A minibinder for human C11orf68

The target is the human UPF0696 protein C11orf68: EDGFTAEHLAAEAMAADMDPWLVFDARTTPATELDAWLAKYPPSQVTRYGDPGSPNSEPVGWIAVYGQGYSPNSGDVQGLQAAWEALQTSGRPITPGTLRQLAITHHVLSGKWLMHLAPGFKLDHAWAGIARAVVEGQLQVAKVSPRAKEGGRQVICVYTDDFTDRLGVLEADSAIRAAGIKCLLTYKPDVYTYLGIYRANRWHLCPTLYESRFQLGGSARGSRVLDRANNVELT

The starting design is a minibinder of 80 residues: SETIEVTVTEETSPEEVAEEIVKALEEGAEKVRLTAYGPRALERALEAIIIVAKRLGYRITVTIEKEDGKTIYTISLEKE

In silico complex, binder last:
């Protein structure tokens, strides 16, 4: 799950960004319409390219829900990419701290909790729980991949606005767990995505910053969270 | 149990705080609480925690709480 699959899915996710998205936007759509929208567009049945018999006739790159507090701000991505290129030719060491500082300097602070589920009821139920948490304000924005023609696992991405705010990242993990999600979660800052840094990279960086494992009867957060870069358990 | 409290500001040396934490844990403290206000102080507290984790060479547990606008980090040794 963590190695080759994540990199393959990342490449396909980049291609999907260019196609239309199916969006429920709580900023402009009443919350009472959410259940009907979820029933019309279950992610296990929405097809990537609009297959016959699916609810969509056109390609769909992503299915997304925007919360009422969602404010799009990607930061200075162009400046980030330029500084990254300059850094690579500078001879300076490239470390996780380097990436963190670049992200801070250029205000590219968003990140996401990721979960991978097979198509079917479990995926659709998990997505519905996440979508409701977004509309109710416990989460800010989430997206889920549509069903690929070949099948395979789909991904739900739950965004946070600042990966350096550990409390905020942990609060999002707790909200995901409160929605009944028990699978493994991994957290990736968007800075790694914008710079094209995947698990197999020449700097040996780990783009997965945190792992969250469901923990019955454990910590107050309902999960056991590991900081992968620093080998520190956050509870 | 014995809890040692440390207040971290934006002017605090993370290296000096980390030395204080390691010394306290070696002397038998069971928990160390770091209190920080604001993003710069939080960054310094985080740096100190990372130094402690690398220095001790084993997993430590960090509990993170928010209270009255401040963030509290509680560092505990991993128990057998």
């Amino acid at each position: 799950e963590d190695g080759f699959t994540a990199e393959h899915l990342a490449a396909e996710a980049m291609a999907a960004d260019m196609d239309p998205w199916l969006v429920f936007d709580a900023r402009t759509t009443p919350a009472t319409e959410l259940d009907a929208w979820l029933a019309k567009y279950p992610p296990s049945q929405v097809t990537r390219y609009g297959d016959p018999g699916s609810p969509n006739s056109e390609p769909v790159g992503w299915i997304a829900v925007y919360g009422q507090g969602y404010s799009p701000n990607s930061g200075d991505v162009q400046g980030l990419q330029a500084a990254w290129e300059a850094l690579q030719t500078s001879g300076r060491p490239i470390t996780p701290g380097t990436l963190r500082q670049l992200a801070i300097t250029h205000h590219v602070l968003s990140g996401k909790w990721l979960m991978h589920l097979a198509p079917g009821f479990k995926l659709d139920h998990a997505w519905a729980g996440i979508a409701r948490a977004v509309v109710e304000g416990q989460l800010q924005v989430a997206k889920v991949s549509p069903r690929a023609k070949e099948g395979g696992r789909q991904v739900i991405c739950v965004y946070t606005d600042d990966f350096t705010d550990r409390l905020g990242v942990l609060e999002a993990d707790s909200a995901i767990r409160a929605a009944g999600i028990k699978c493994l979660l991994t957290y990736k800052p968007d800075v790694y995505t914008y710079l094209g840094i995947y698990r197999a990279n020449r700097w040996h960086l780990c783009p997965t910053l945190y792992e969250s494992r469901f923990q019955l009867g454990g910590s107050a957060r309902g999960s056991r969270v590991l900081d992968r870069a620093n080998n520190v358990e956050l509870t | 149990s014995e809890t040692i409290e440390v207040t971290v500001t934006e002017e605090t040396s993370p290296e000096e705080v980390a030395e204080e934490i390691v010394k306290a844990l070696e002397e038998g403290a069971e928990k160390v609480r770091l209190t920080a206000y604001g993003p710069r102080a939080l960054e310094r507290a985080l740096e100190a925690i990372i130094i402690v984790a690398k220095r001790l060479g084993y997993r430590i547990t960090v509990t993170i709480e928010k209270e009255d606008g401040k963030t509290i980090y509680t560092i505990s040794l991993e128990k057998e």

The target site combines helical residues, including Arg100, Arg166 and Leu167, with strands and a loop running from Arg224 to Thr235. Charged side chains lie among nonpolar ones such as Val232 and Leu234. All structures and binding changes here come from a computational model judging predicted interfaces, not from measurement.

The starting design has no reliably predicted placement on the target. Each trial is compared with the best design so far, called the parent sequence.

Trial 1 makes P39R, R40E and I50V in the binder's second helix, and the design fares just as poorly in silico. Moving a positive charge, adding a negative one and trimming a nonpolar side chain yield no dependable contacts. The variant nevertheless becomes the parent sequence.

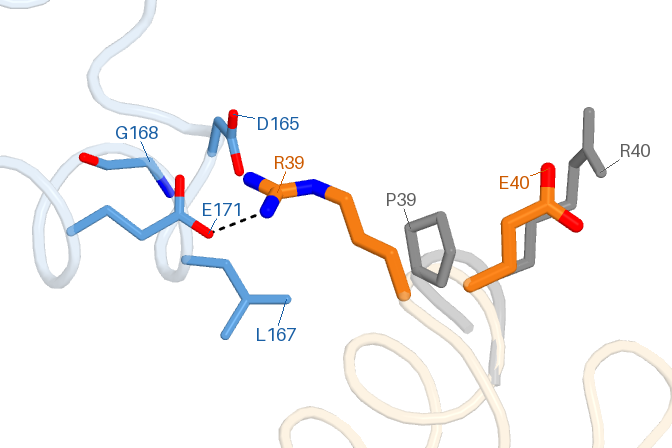
P39R and R40E near target Asp165, Leu167 and Glu171, with the old binder overlaid on the new pose (old side chains gray, new ones orange, target residues blue). Throughout, dashed lines are the polar contacts of just the one model drawn; some don't hold up in repeat predictions, and the text doesn't count them.

Trial 2 places I60H and E65Q in the third strand. Predicted binding stays equally poor. With no settled placement, there are no contacts to interpret, and the mutations are dropped.

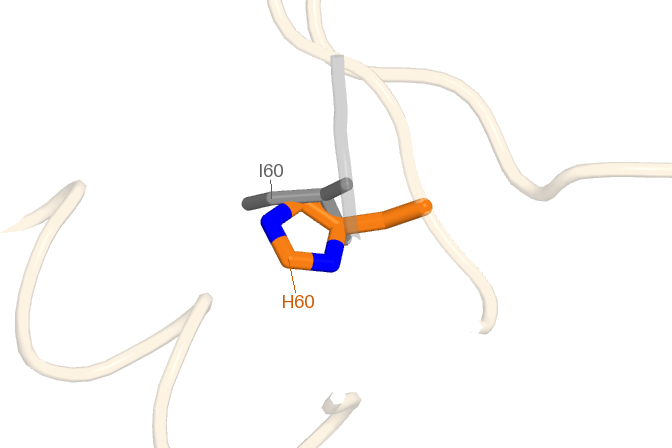
I60H, with the old binder overlaid on the new pose and no target residue near enough to draw.

Trial 3 combines L42I and V50I in the second helix with T71V in the fourth strand. By the model, the design is no more likely to bind. These branched nonpolar side chains leave its position uncertain, and the parent sequence stands.

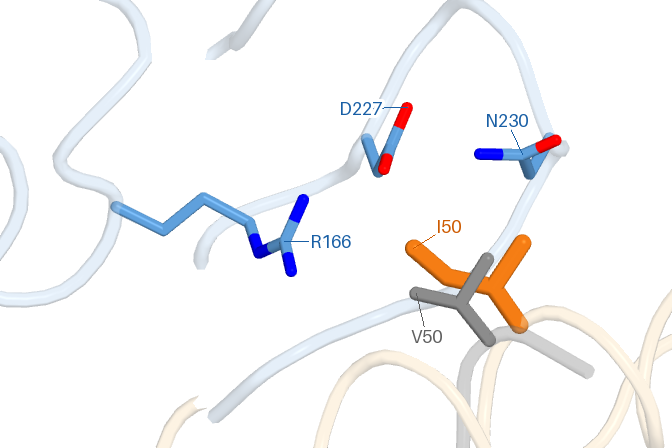
V50I beside target Arg166, Asp227 and Asn230.

Trial 4 repeats L42I and V50I, now with Y73I in the fourth strand, and performs equally poorly in silico. Again no clear interface emerges, and nothing is kept.

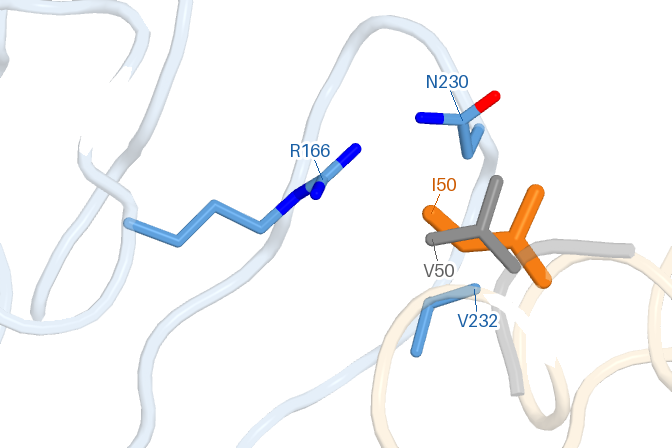
V50I beside target Arg166, Asn230 and Val232.

Trial 5 pairs L42I with V50F and is predicted to boost binding greatly. The binder now has a defined position, with its Ile42 against target Leu167 and its Phe50 against target Arg166, Asp227, Asn230 and Val232. A broad ring can cover both nonpolar atoms and the flat ends of polar side chains, probably beyond valine's reach. Since L42I brings no gain in the preceding trials, Phe50 is the likelier cause, although it is not tested alone. Both mutations enter the parent sequence.

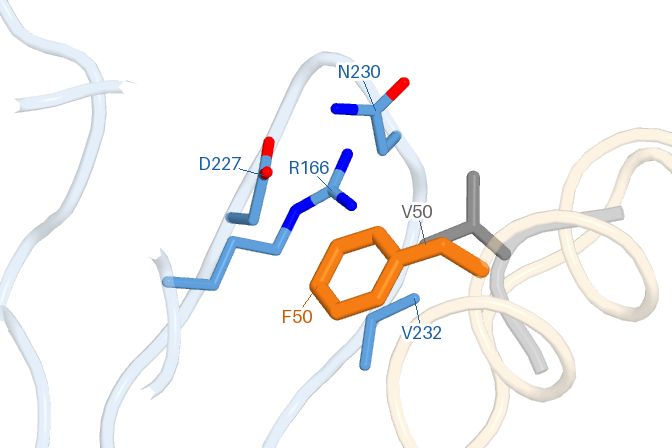
V50F among target Arg166, Asp227, Asn230 and Val232.

Trial 6 introduces G57Q in a loop and V62Y, T63H and I64T in the third strand. The design is predicted to bind far worse and is discarded. In the parent sequence, Gly57 and Thr63 only graze the target, but the backbone of Val62 hydrogen-bonds to that of target Glu233 and Thr235, and Ile64 bonds likewise to Thr235. Both side chains rest on target Leu234. The variant has no reliable placement, perhaps because a bulky tyrosine and a polar threonine disturb the packing that supports this strand pairing.

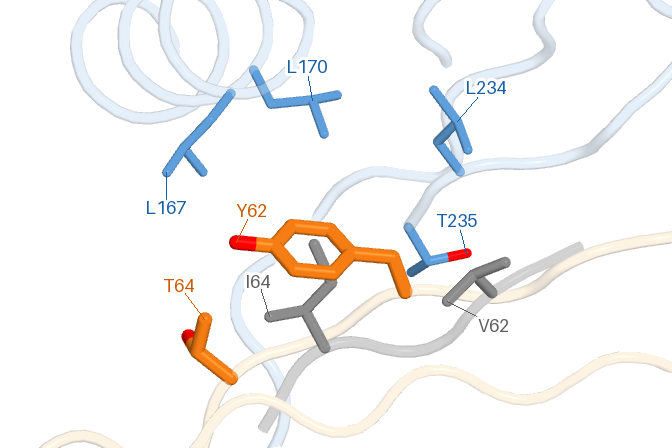
V62Y and I64T near target Leu167, Leu170, Leu234 and Thr235, with the old binder overlaid on the new pose.

Trial 7 joins F50I to the third-strand mutations K66L and E67R. It underperforms badly in silico, and the placement becomes uncertain. Binder Lys66 and Glu67 have no lasting target contacts to lose, so suspicion falls on removal of the Phe50 ring. The parent sequence is retained.

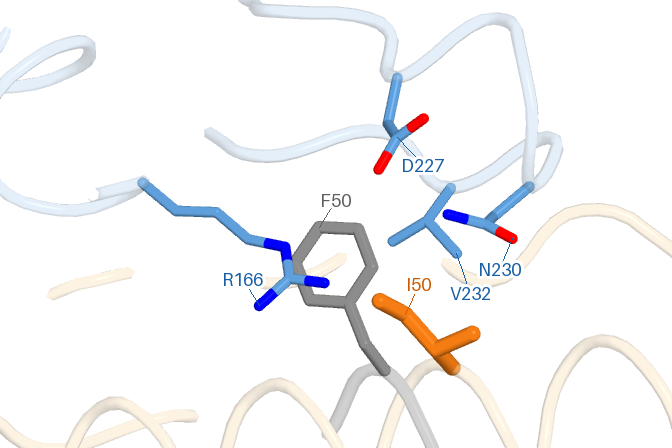
F50I among target Arg166, Asp227, Asn230 and Val232.

Trial 8 makes I42Y, Y58Q, R59Y and I64Y, which together are predicted to diminish binding sharply. In the parent sequence, loop residue Tyr58 brushes target Asn231, while its neighbor Arg59 lies against target Leu226 and Asn231. Tyrosine may also be too large where binder Ile42 and Ile64 meet target leucines. With no trustworthy new placement, these effects cannot be separated, and the set is rejected.

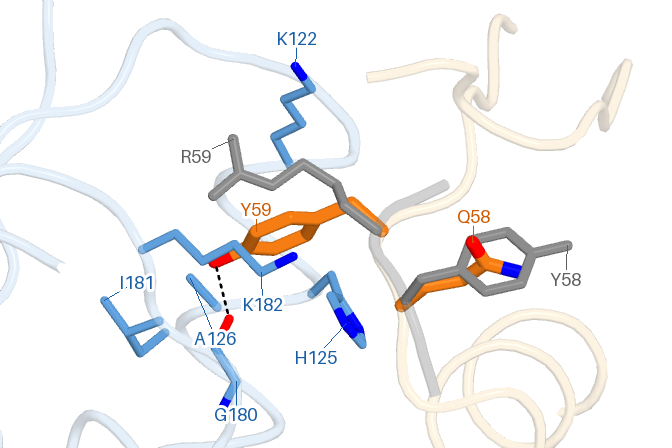
R59Y and Y58Q near target Lys122, His125 and Lys182, with the old binder overlaid on the new pose.

Trial 9 tests F50I with I64L. The model finds this design much less likely to bind, and it is set aside. Leucine preserves the size and nonpolar character of binder position 64, so the loss of a defined interface again points toward the missing ring.

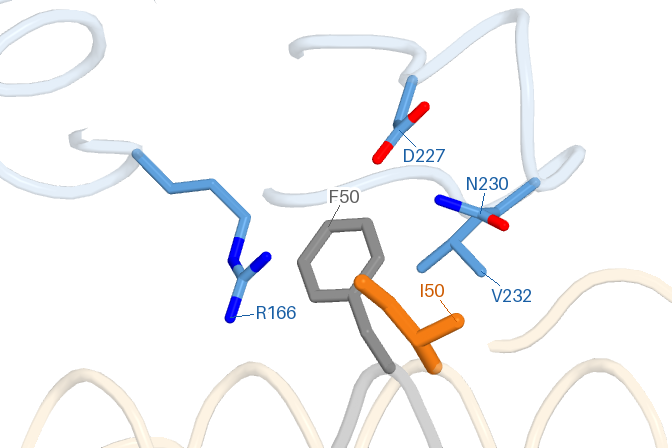
F50I with target Arg166, Asp227, Asn230 and Val232.

Trial 10 combines F50I and K54Y in the second helix with T61V in the third strand, and predicted binding is far worse. In the parent sequence, Lys54 has no stable target partner and Thr61 only skims target Glu233 and Thr235. Losing Phe50 is once more the simplest explanation for an unsettled placement. None of the mutations is kept.

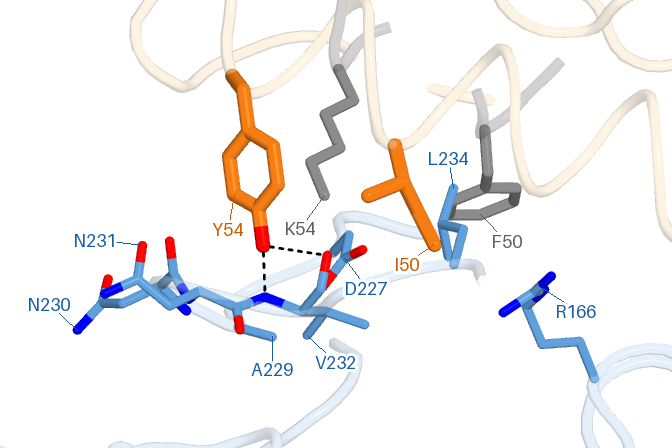
F50I and K54Y near target Arg166, Asp227, Asn230 and Val232.

Trial 11 makes L46W, F50I and V52A in the second helix and T71L in the fourth strand. It outperforms the parent sequence in silico and replaces it. Where binder Leu46 touches target Arg166 and Leu167, Trp46 spans Arg166 and Leu234. Ile50 keeps only target Asn230 from among the phenylalanine's partners, and positions 52 and 71 make no steady target contact before or after.

The binder also shifts. Its Arg39 leaves target Leu167 and Glu171 for a salt bridge with Asp162 and a hydrogen bond to Thr164. Its Glu43 gains a salt bridge with target Arg100, and its Ile42 parts from Leu167. Plausibly the tryptophan, one helical turn from position 50, takes over the aromatic role beside Arg166 and makes isoleucine tolerable, though no variant isolates it.

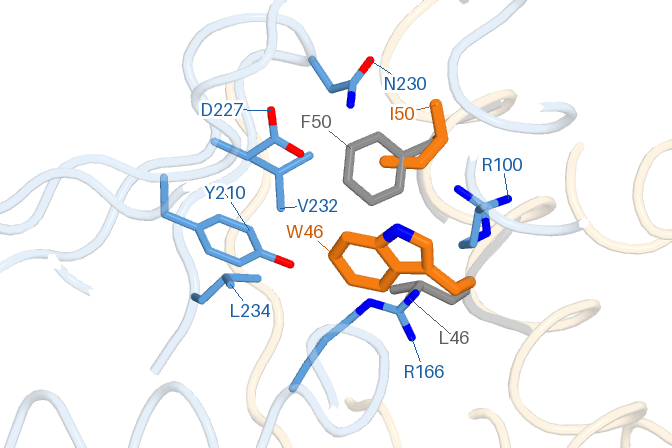
L46W and F50I near target Arg166, Asn230 and Leu234, with the old binder overlaid on the new pose.

Trial 12 puts E65R and K66R in the third strand, leaving predicted binding about the same. Binder Arg65 newly grazes target Leu167. Arg66 settles against that leucine, which the lysine only brushes, and forms a salt bridge with target Asp165. The cost of taking charges out of water may offset these gains. The parent sequence stays.

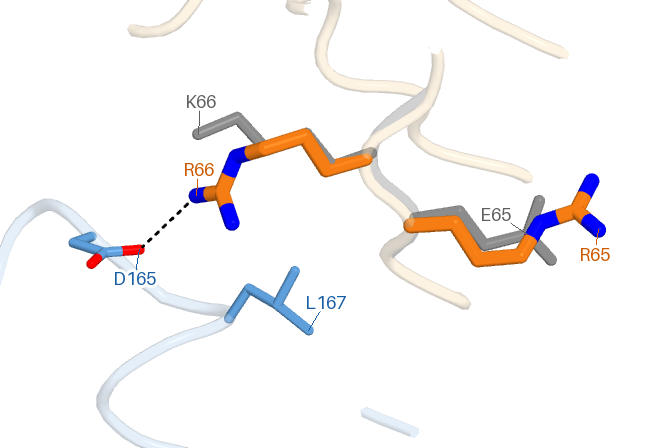
K66R and E65R beside target Asp165 and Leu167.

Trial 13 pairs T61V with K66R and comes out roughly level in silico. Binder Val61, like the threonine, hardly meets target Glu233 and Thr235. Arg66 again engages target Asp165 and Leu167, and binder Lys54 gains a hydrogen bond to target Asn230. The contacts do not explain the lack of benefit, and neither mutation is carried forward.

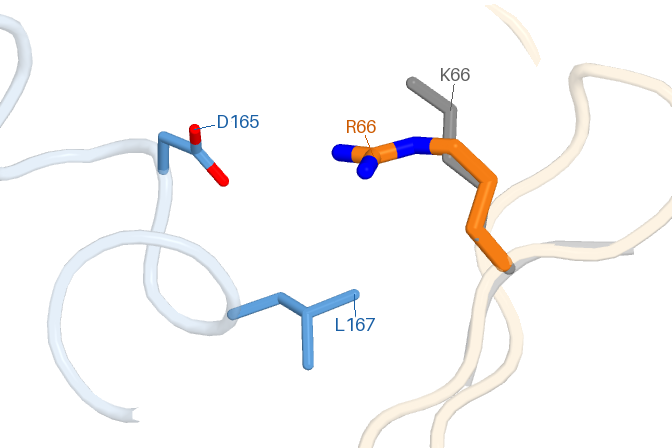
K66R beside target Asp165 and Leu167.

Trial 14 combines the loop mutations R59K and E78K with the reversion L71T. The design is predicted to bind worse and is not kept. Binder Arg59, despite nearby positive charges, rests on target Leu226 and hydrogen-bonds to Asn231, whereas the shorter lysine holds no steady contact. Position 78 trades a salt bridge with target Arg224 for one with Glu233, and position 71 stays off the interface. Elsewhere, binder Glu43 loses packing against target Ile104 and Thr164, as does binder Ile60 against Val232. The lost Arg59 contacts may contribute, but the causes are not separated.

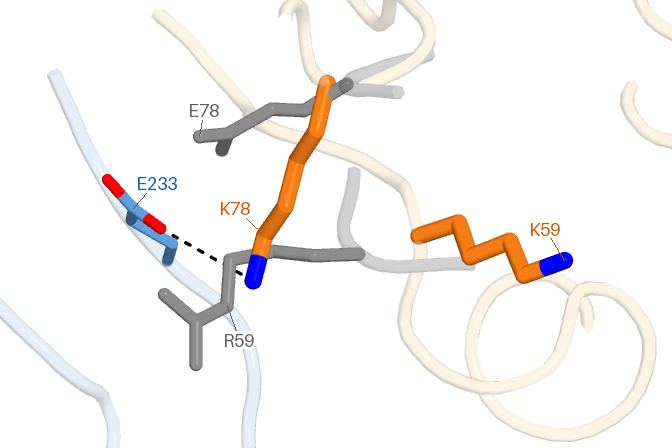
R59K and E78K with target Glu233, the old binder overlaid on the new pose.

The best design, from trial 11, is predicted to bind far better than the start: SETIEVTVTEETSPEEVAEEIVKALEEGAEKVRLTAYGREAIERAWEAIIIAAKRLGYRITVTIEKEDGKLIYTISLEKE

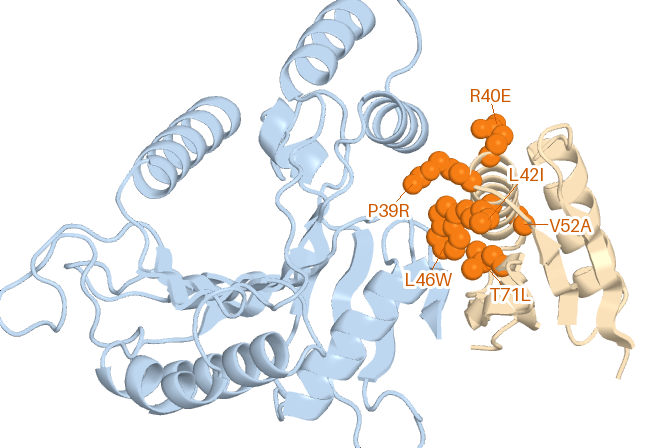
The final complex, with the target pale blue, the binder pale orange and side chains that differ from the start as orange spheres.

For this target, the predictions favor an aromatic side chain on the binder's second helix against target Arg166, either Phe50 or, in the best design, Trp46 accompanied by Ile50. They also favor a third strand whose backbone pairs with target Asn231, Glu233 and Thr235, carrying branched nonpolar side chains at binder positions 60, 62 and 64.

Polar contacts surround this core in the model. Binder Arg39 meets target Asp162, binder Glu43 bridges target Arg100 and Arg166, and binder Tyr73 hydrogen-bonds to Arg166. In the binder's loops, Arg59 and Glu78 engage target Asn231 and Arg224, respectively.

The predictions disfavor leaving both positions 46 and 50 without a ring. Less certainly, since the mutations come in groups, they disfavor bulky or polar replacements at 62 and 64 and the loss of Arg59. An added salt bridge from position 66 brings no predicted advantage.